The target was gluconokinase from Adhaeretor mobilis.

Target sequence: MHDSDSITHMLQSRTHSQWCLFFAGVQGAGKSTVALRTGVEIGCPYVDADDYHSEAAIQLMSAGKGVDELGEQYREQWLQRVIGACRTHHLIGLNVACACSLLTKSLRAEAVLSISDLGAEARVVFLDCSKDELCRRLTARDAKGQHFARLSMLDGQLEALELPIADEESNVVVINADDRDPARVACRAWLASSQLHPFRDLD

Starting nanobody (VHH), numbered sequentially along the chain: QVQLVESGGGLVQPGGSLRLSCAASRSLDDFLLVGWYRQAPGKERESVASHTFTDRISYADSVKGRFTISRDNAKNTVYLQMNSLKPEDTAVYYCTTLGLRLGGRSWGQGTQVTVSS

Modelled complex:
């Protein structure tokens, strides 16, 4: 008992205190910027789901095409690679801020369940950006010659999008992401996610 | 909160044409996306045509060159012109809109299109 059992219990308690905060939304909503800023402010790793697309998906997106052309199981397979990246951080006791579009109810549920199966707690902050602000952000990018490829991805995302329903998705909150200061959006996201139910204490 | 009313479905012979209409209760400029889906018996609902706020138009591969989506903003109406119809186009056709601050995705009640000899 007083030798190793107490240490084992303490280590097990710490592994159950990790959290993963997903930042979801369509292209242009600020997912990567807000997630990265959150990671800096809180002191946790940042994971970007776009880094885990297959080479074929990257080529399609660079040509202005959506990833849905890769088959109906592609998004689930991609999501599991993202969860794997989050797992590596959780196994060494770290929390995670993750940028991941999570456009459908089934993908959000799978992300939450997959993180819960790791013994961590997941929450999704869906970044809701108005039509006017999306238009402004897309127009601002037009001068850089990347406009066509990103518009094609956004179109596919709009076709696939299922907005979160609060009564049916208890781990998901929606916040207004129109603010052009990512620090204020990150603060809003953190406060909203914290008010769903308390995260367990860190060490 | 958004209401969509489809019309123009019916029975038509293979090779025939139909034009579907969808009257929206709001200006079409309020939406990020307007479009048409269809659901054949025993199948999942699938996208047929869409027109996004960026003026991009997309079609399912199975209807490219035969179907044309269009809109009349003055009448708040979206159209689907369907030419060279085939028996596999038989389905209930649904008008859809996406307005993020307007309750999200909205659907009409659907209009039946039947292509048979």
């Amino acid at each position: 008992m007083h030798d190793s059992d107490s240490i084992t219990h303490m280590l097990q308690s710490r592994t159950h205190s990790q959290w993963c905060l997903f930042f979801a939304g369509v292209q242009g909503a600020g997912k990567s910027t807000v997630a990265l800023r959150t990671g800096v402010e809180i002191g946790c790793p940042y994971v970007d789901a776009d880094d885990y697309h297959s080479e074929a998906a990257i080529q399609l997106m660079s040509a202005g095409k959506g990833v849905d052309e890769l088959g109906e199981q592609y998004r689930e397979q991609w999501l599991q690679r993202v969860i794997g990246a989050c797992r590596t951080h959780h196994l060494i006791g770290l929390n995670v801020a993750c940028a991941c579009s999570l456009l459908t109810k089934s993908l959000r549920a799978e992300a939450v369940l997959s993180i819960s199966d790791l013994g961590a707690e997941a929450r999704v902050v869906f970044l809701d950006c108005s039509k006017d602000e999306l238009c402004r952000r897309l127009t601002a990018r037009d001068a850089k010659g990347q406009h066509f490829a990103r518009l094609s991805m956004l179109d596919g995302q709009l076709e696939a999008l299922e907005l979160p329903i609060a009564d049916e998705e208890s781990n998901v909150v929606v916040i207004n992401a129109d603010d052009r200061d990512p620090a204020r959006v990150a603060c809003r996201a953190w406060l909203a996610s914290s008010q769903l139910h308390p995260f367990r204490d860190l060490d | 909160q958004v209401q969509l009313v489809e019309s123009g479905g019916g029975l038509v012979q293979p090779g025939g044409s139909l034009r579907l209409s969808c009257a929206a209760s709001r200006s079409l400029d309020d939406f990020l996306l307007v479009g048409w889906y269809r659901q054949a018996p025993g199948k999942e609902r699938e996208s047929v045509a869409s027109h996004t706020f960026t003026d991009r138009i997309s079609y399912a591969d199975s209807v490219k060159g035969r179907f044309t989506i269009s809109r009349d903003n003055a009448k708040n109406t979206v159209y689907l012109q369907m030419n060279s119809l085939k028996p596999e186009d038989t389905a209930v056709y649904y008008c859809t809109t996406l307005g993020l601050r307007l309750g999200g995705r909205s659907w009409g009640q659907g209009t039946q299109v039947t292509v048979s000899s």

Nothing was measured; all structures and outcomes were computed predictions.

In trial 1, the CDR3 mutation L100F ranked lower than the starting design, which remained the incumbent. The leucine had packed against target L163. The variant could not be placed reliably, so a poor fit of the larger ring was only a possible explanation.

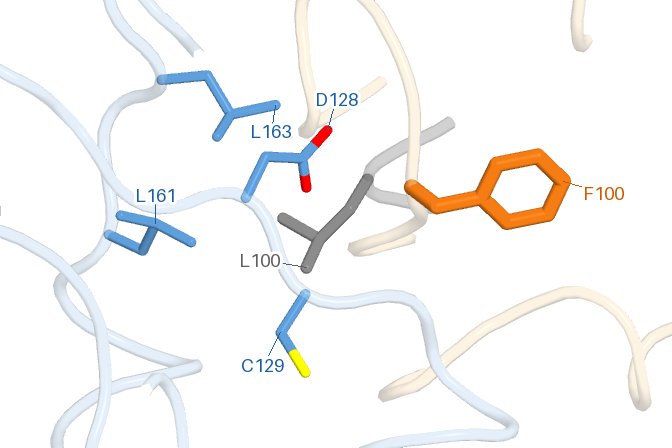
L100F overlaid on the earlier pose near target L161 and L163, with the old side chain gray, the new one orange and target residues blue. In every panel, a dashed line is a polar contact in that particular model; the discussion ignores those that don't recur across predictions.

Trial 2 introduced F53A in CDR2, a predicted loss. The phenylalanine had rested against target K131, C135, L138, L154 and L158, a largely hydrophobic, mostly helical patch. No dependable pose emerged for the variant, but alanine was probably too small to cover this surface.

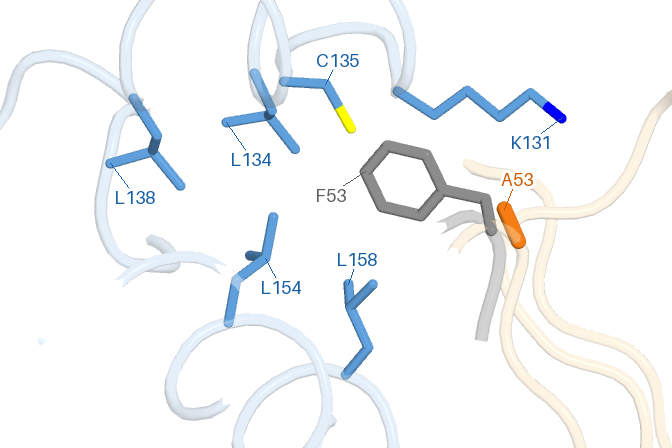
F53A beside target K131, C135, L138, L154 and L158.

In trial 3, R105V in CDR3 was predicted to boost binding and gave a new incumbent. The arginine had hydrogen-bonded to the backbone of target L158 and E159, whereas the valine packed against target L163 in a shifted pose. In the binder framework, Y37 gained packing and a hydrogen bond to the backbone at target L163, and Q39 bonded to target E168. Binder L32 lost contact with target L158, as did binder L33 and S50 with target E159. The gain may have reflected this resettling around L163 as much as the valine itself.

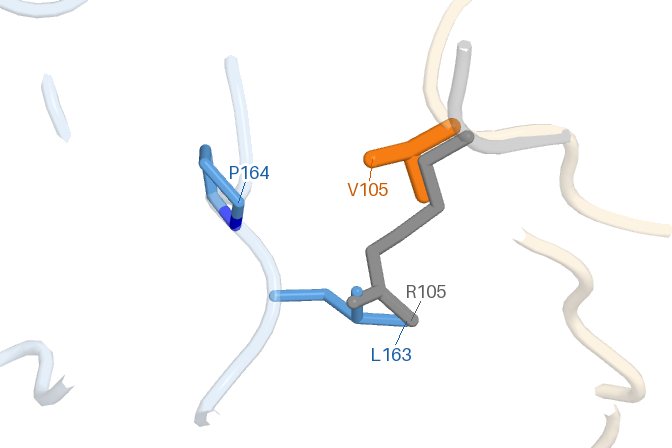
R105V near target L163 and P164, with the earlier binder overlaid on the variant's pose.

The CDR1 mutation D29W, in trial 4, made the design less likely to bind, by the model. D29 had hydrogen-bonded to target K131 through its own backbone, which tryptophan could in principle also do. With the variant's placement uncertain, the contacts did not explain the loss.

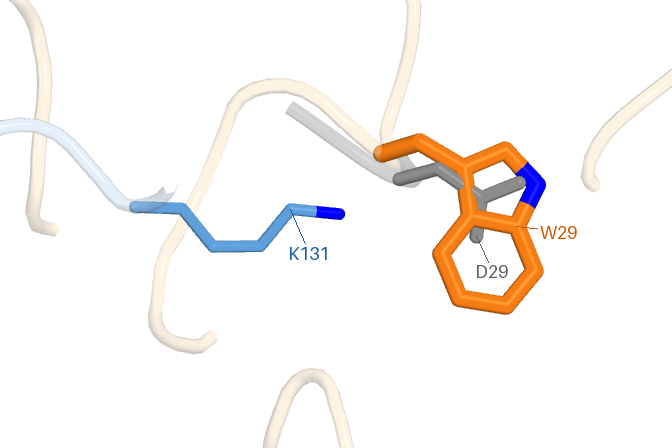
D29W next to target K131.

Trial 5 combined F31V in CDR1 with G104R in CDR3 for a predicted gain, and both were carried forward. Before and after, binder residue 31 only grazed target K131, and residue 104 only grazed target D128 and V174. Elsewhere, binder D30 formed a backbone-to-backbone hydrogen bond with target K131 while approaching the like-charged D132, and binder L98 reached target F126. The bond from binder Q39 to target E168 disappeared. An arginine near the acidic D128 may have helped, but neither mutation could be credited separately.

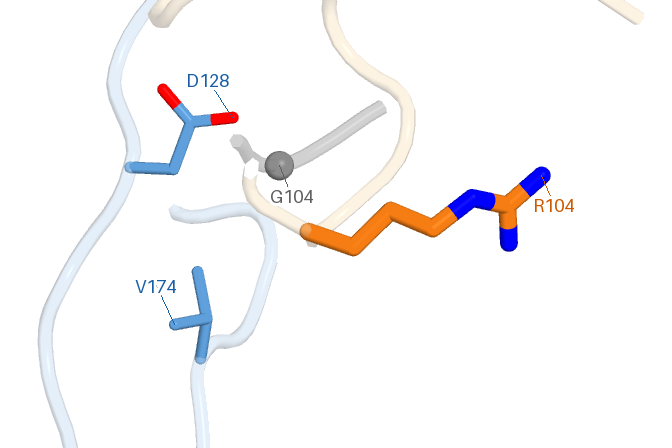
G104R with target D128 and V174.

In trial 6, L98V in CDR3 ranked far lower than the incumbent. The leucine had lain against target F126 and D128, on a strand, and L163, in a loop. The model found no convincing arrangement for the variant. Because valine is also hydrophobic, its shorter reach or its branching near the backbone was the likelier problem.

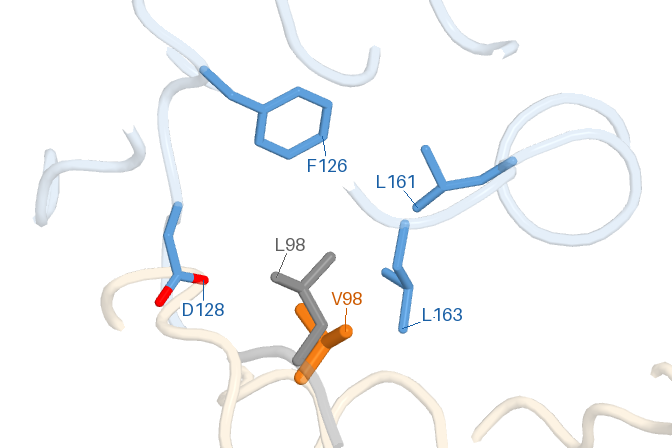
L98V overlaid on the earlier pose, with target F126, D128 and L163.

Trial 7 paired R104K with V105L in CDR3 and produced a large predicted loss. Binder R104 had made only marginal contact, while V105 had packed against target L163. Both mutations conserved chemical character, yet the complex could no longer be modelled with confidence. Side-chain shape therefore seemed to matter at one or both positions.

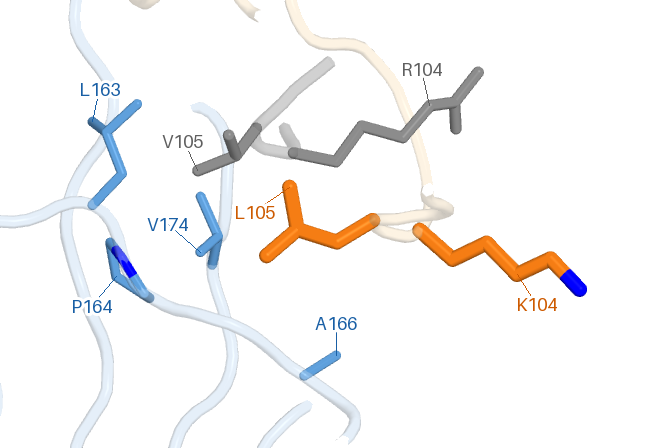
R104K and V105L superimposed on the earlier pose near target L163, P164 and V174.

R101Y, a CDR3 mutation tested in trial 8, was predicted to diminish binding sharply. The arginine had packed against target S130 and formed a salt bridge with target D178. The tyrosine instead lay against target N176 and hydrogen-bonded to it through its own backbone. Binder T54 also lost its packing with target D155, and binder L98 with target F126 and D128. A neutral ring was apparently a poor substitute for a positive charge beside this acidic loop.

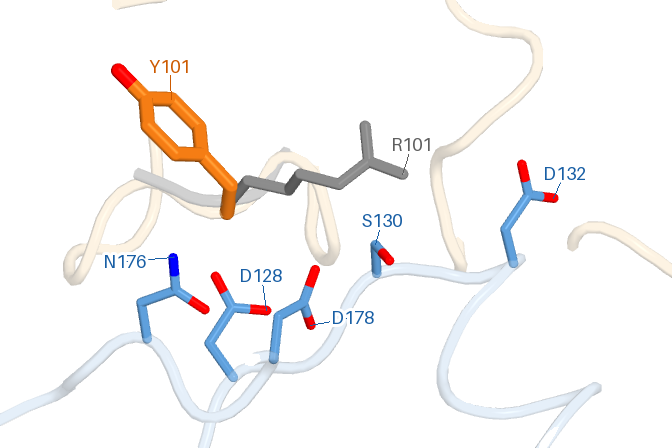
R101Y among target S130, N176 and D178.

With T52V in CDR2 and T96M in CDR3, the design in trial 9 was much less likely to bind, by the model. The two threonines had touched target L158 and L163, respectively, and no trustworthy pose showed what replaced those contacts. Valine removed a hydroxyl near an acidic stretch of target helix, while methionine added length. Either could have been responsible.

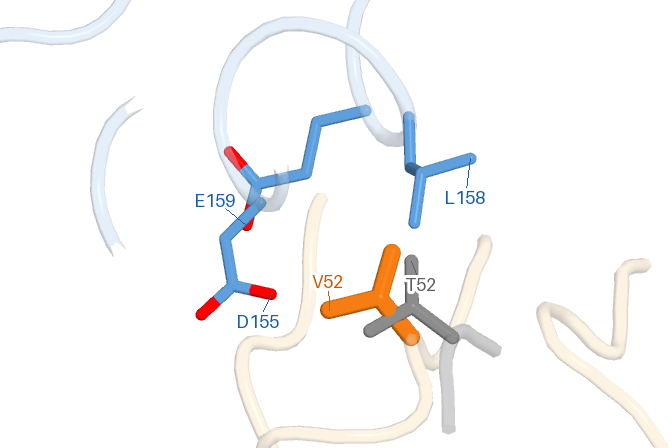
T52V beside target D155, L158 and E159.

Trial 10 tested V105Y in CDR3, which ranked far lower. The valine had sat against target L163, and the tyrosine variant had no well-defined placement. Valine had now outranked arginine, tyrosine and, in a double mutant, leucine, suggesting that the site suited a compact hydrophobic side chain.

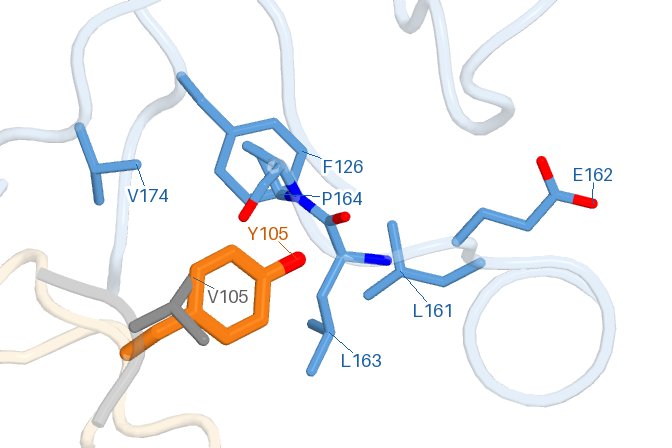
V105Y laid over the earlier pose, with target F126, L163 and P164.

In trial 11, the CDR1 mutation L33P brought a large predicted loss. In the incumbent, L33 was another of the binder residues packed around target L163. Proline shortens the side chain, removes the backbone amide hydrogen and restricts the chain's geometry. It may thus have disturbed either the contact or the binder's local fold, although the prediction was too uncertain to tell.

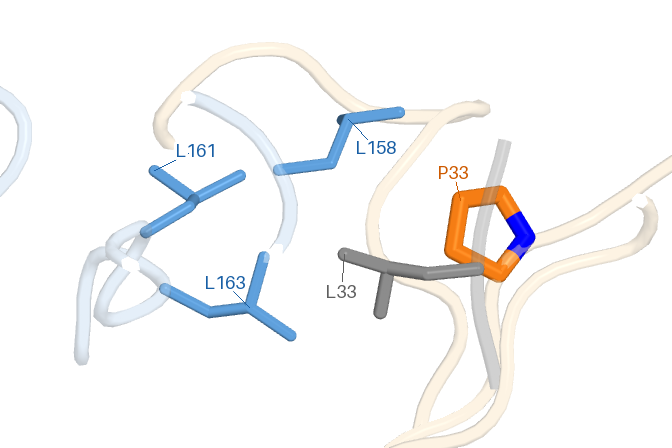
L33P overlaid on the earlier pose beside target L158, L161 and L163.

L32V, also in CDR1, was predicted in trial 12 to diminish binding greatly. The leucine had packed against K131 and L134 on a target helix, and the variant was not reliably positioned. As at binder position 98, valine plausibly fell short of a surface that leucine could reach.

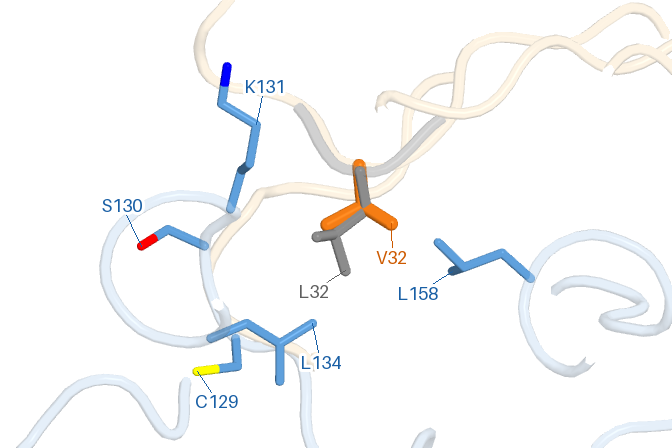
L32V superimposed on the earlier pose near target K131, L134 and L158.

Trial 13 joined T52L in CDR2 to R104F in CDR3, and the pair ranked far below the incumbent. Binder T52 had contacted target L158, while R104 had only brushed target D128 and V174. No credible pose was obtained. Both mutations put hydrophobic groups in place of polar ones near acidic target residues, a possible cause, but their effects could not be separated.

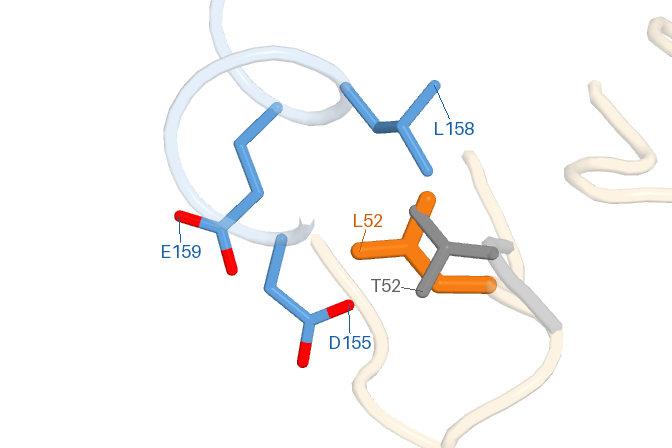
T52L with target D155, L158 and E159.

In trial 14, T54E in CDR2 left the design far less likely to bind, by the model. The threonine had both packed against and hydrogen-bonded to target D155. Although the variant's contacts could not be established, repulsion between the new glutamate and that aspartate was a reasonable inference.

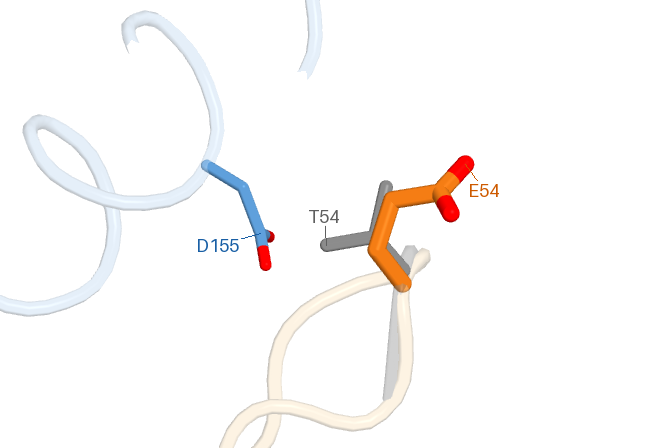
T54E next to target D155.

Trial 15 made two CDR3 mutations, R101S and the reversion R104G, with a predicted loss. Serine gave up the salt bridge to target D178 and the packing on target S130, leaving only glancing contact, while binder position 104 stayed peripheral. A backbone-to-backbone hydrogen bond with target K131 passed from binder D30 to G99, and binder L98 left target F126. The result agreed with trial 8 on the value of R101, though the reversion may have contributed.

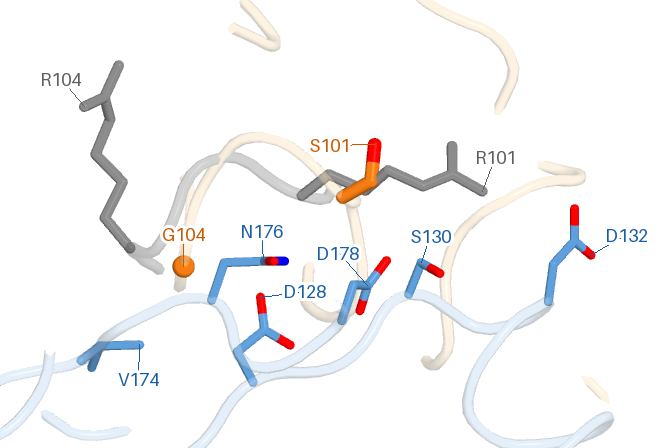
R101S and R104G near target D128, S130, V174, N176 and D178.

In trial 16, S58R in CDR2 ranked higher, and the variant became the incumbent. The serine had hydrogen-bonded to target E159, whereas the arginine packed along that residue and bonded to its backbone. A long, positive side chain probably suited this acidic helix. The backbone of binder G103 also gained a hydrogen bond to target D128. The bond from binder D30 to target K131 and the packing of binder L98 on target F126 were lost, so neither appeared essential.

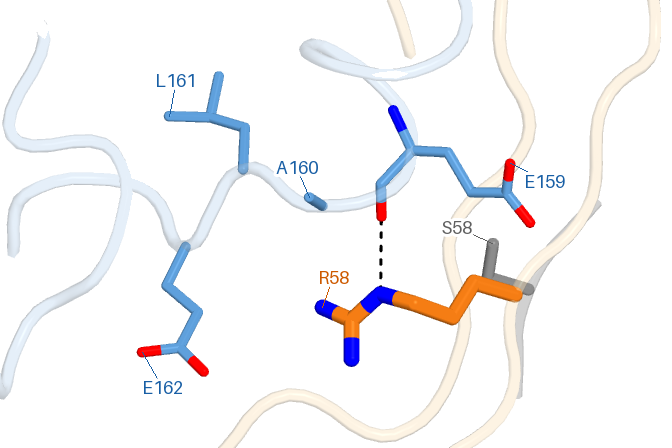
S58R beside target E159, A160, L161 and E162.

Trial 17 combined T54L in CDR2 with G103N in CDR3 and was predicted to diminish binding. The leucine packed against target L151 and D155 and bonded to D155 through its backbone, but lacked threonine's hydroxyl. The asparagine made no stable target contact, forfeiting glycine's bond to D128. Binder T52 and F53 gained packing around target D155. However, binder R101 lost its contact with target S130 and a salt bridge to D132, and framework W107 parted from target I165. These losses may have outweighed the extra packing, though neither mutation was tested alone.

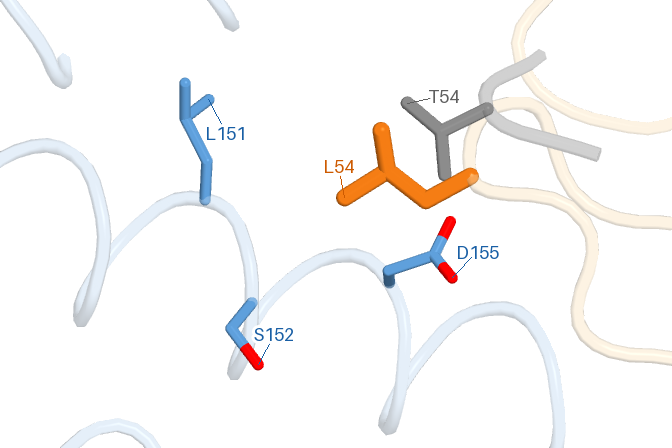
T54L with target L151, S152 and D155.

The best design was the incumbent from trial 16, carrying F31V, S58R, G104R and R105V. It ranked far higher than the starting design, and its interface was predicted with moderate confidence.

Final sequence: QVQLVESGGGLVQPGGSLRLSCAASRSLDDVLLVGWYRQAPGKERESVASHTFTDRIRYADSVKGRFTISRDNAKNTVYLQMNSLKPEDTAVYYCTTLGLRLGRVSWGQGTQVTVSS

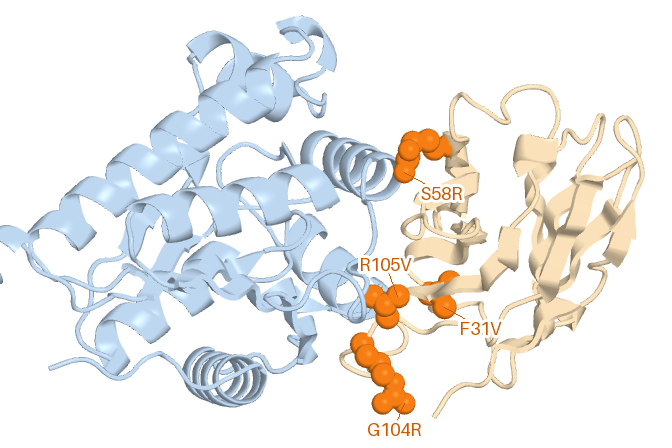
The final complex, with the target pale blue, the binder pale orange and the side chains that differ from the start as orange spheres.

Overall, the predictions favored closely fitted hydrophobic side chains on two target surfaces. Along the helices bearing target K131, L134 and L158, they preferred an aromatic F53 and a full-length L32 in the binder, with L33 alongside. Around target L163, they preferred leucine at binder position 98 and a compact valine at 105, accompanied by Y37 and T96. The acidic surroundings were best matched by polar or positive binder residues: T52 and T54 at target D155, R56 and R58 at target E159, and R101 at target D132 and D178. Support for binder V31, T52, T96, G103 and R104 came only from paired mutations, and Y37 and R56 were never varied. The predictions argued against shortening the binder's side chains at 32, 53 or 98, placing proline at 33, adding aromatic bulk at 29, 100 or 105, putting an acid at 54, or removing the positive charge at 101.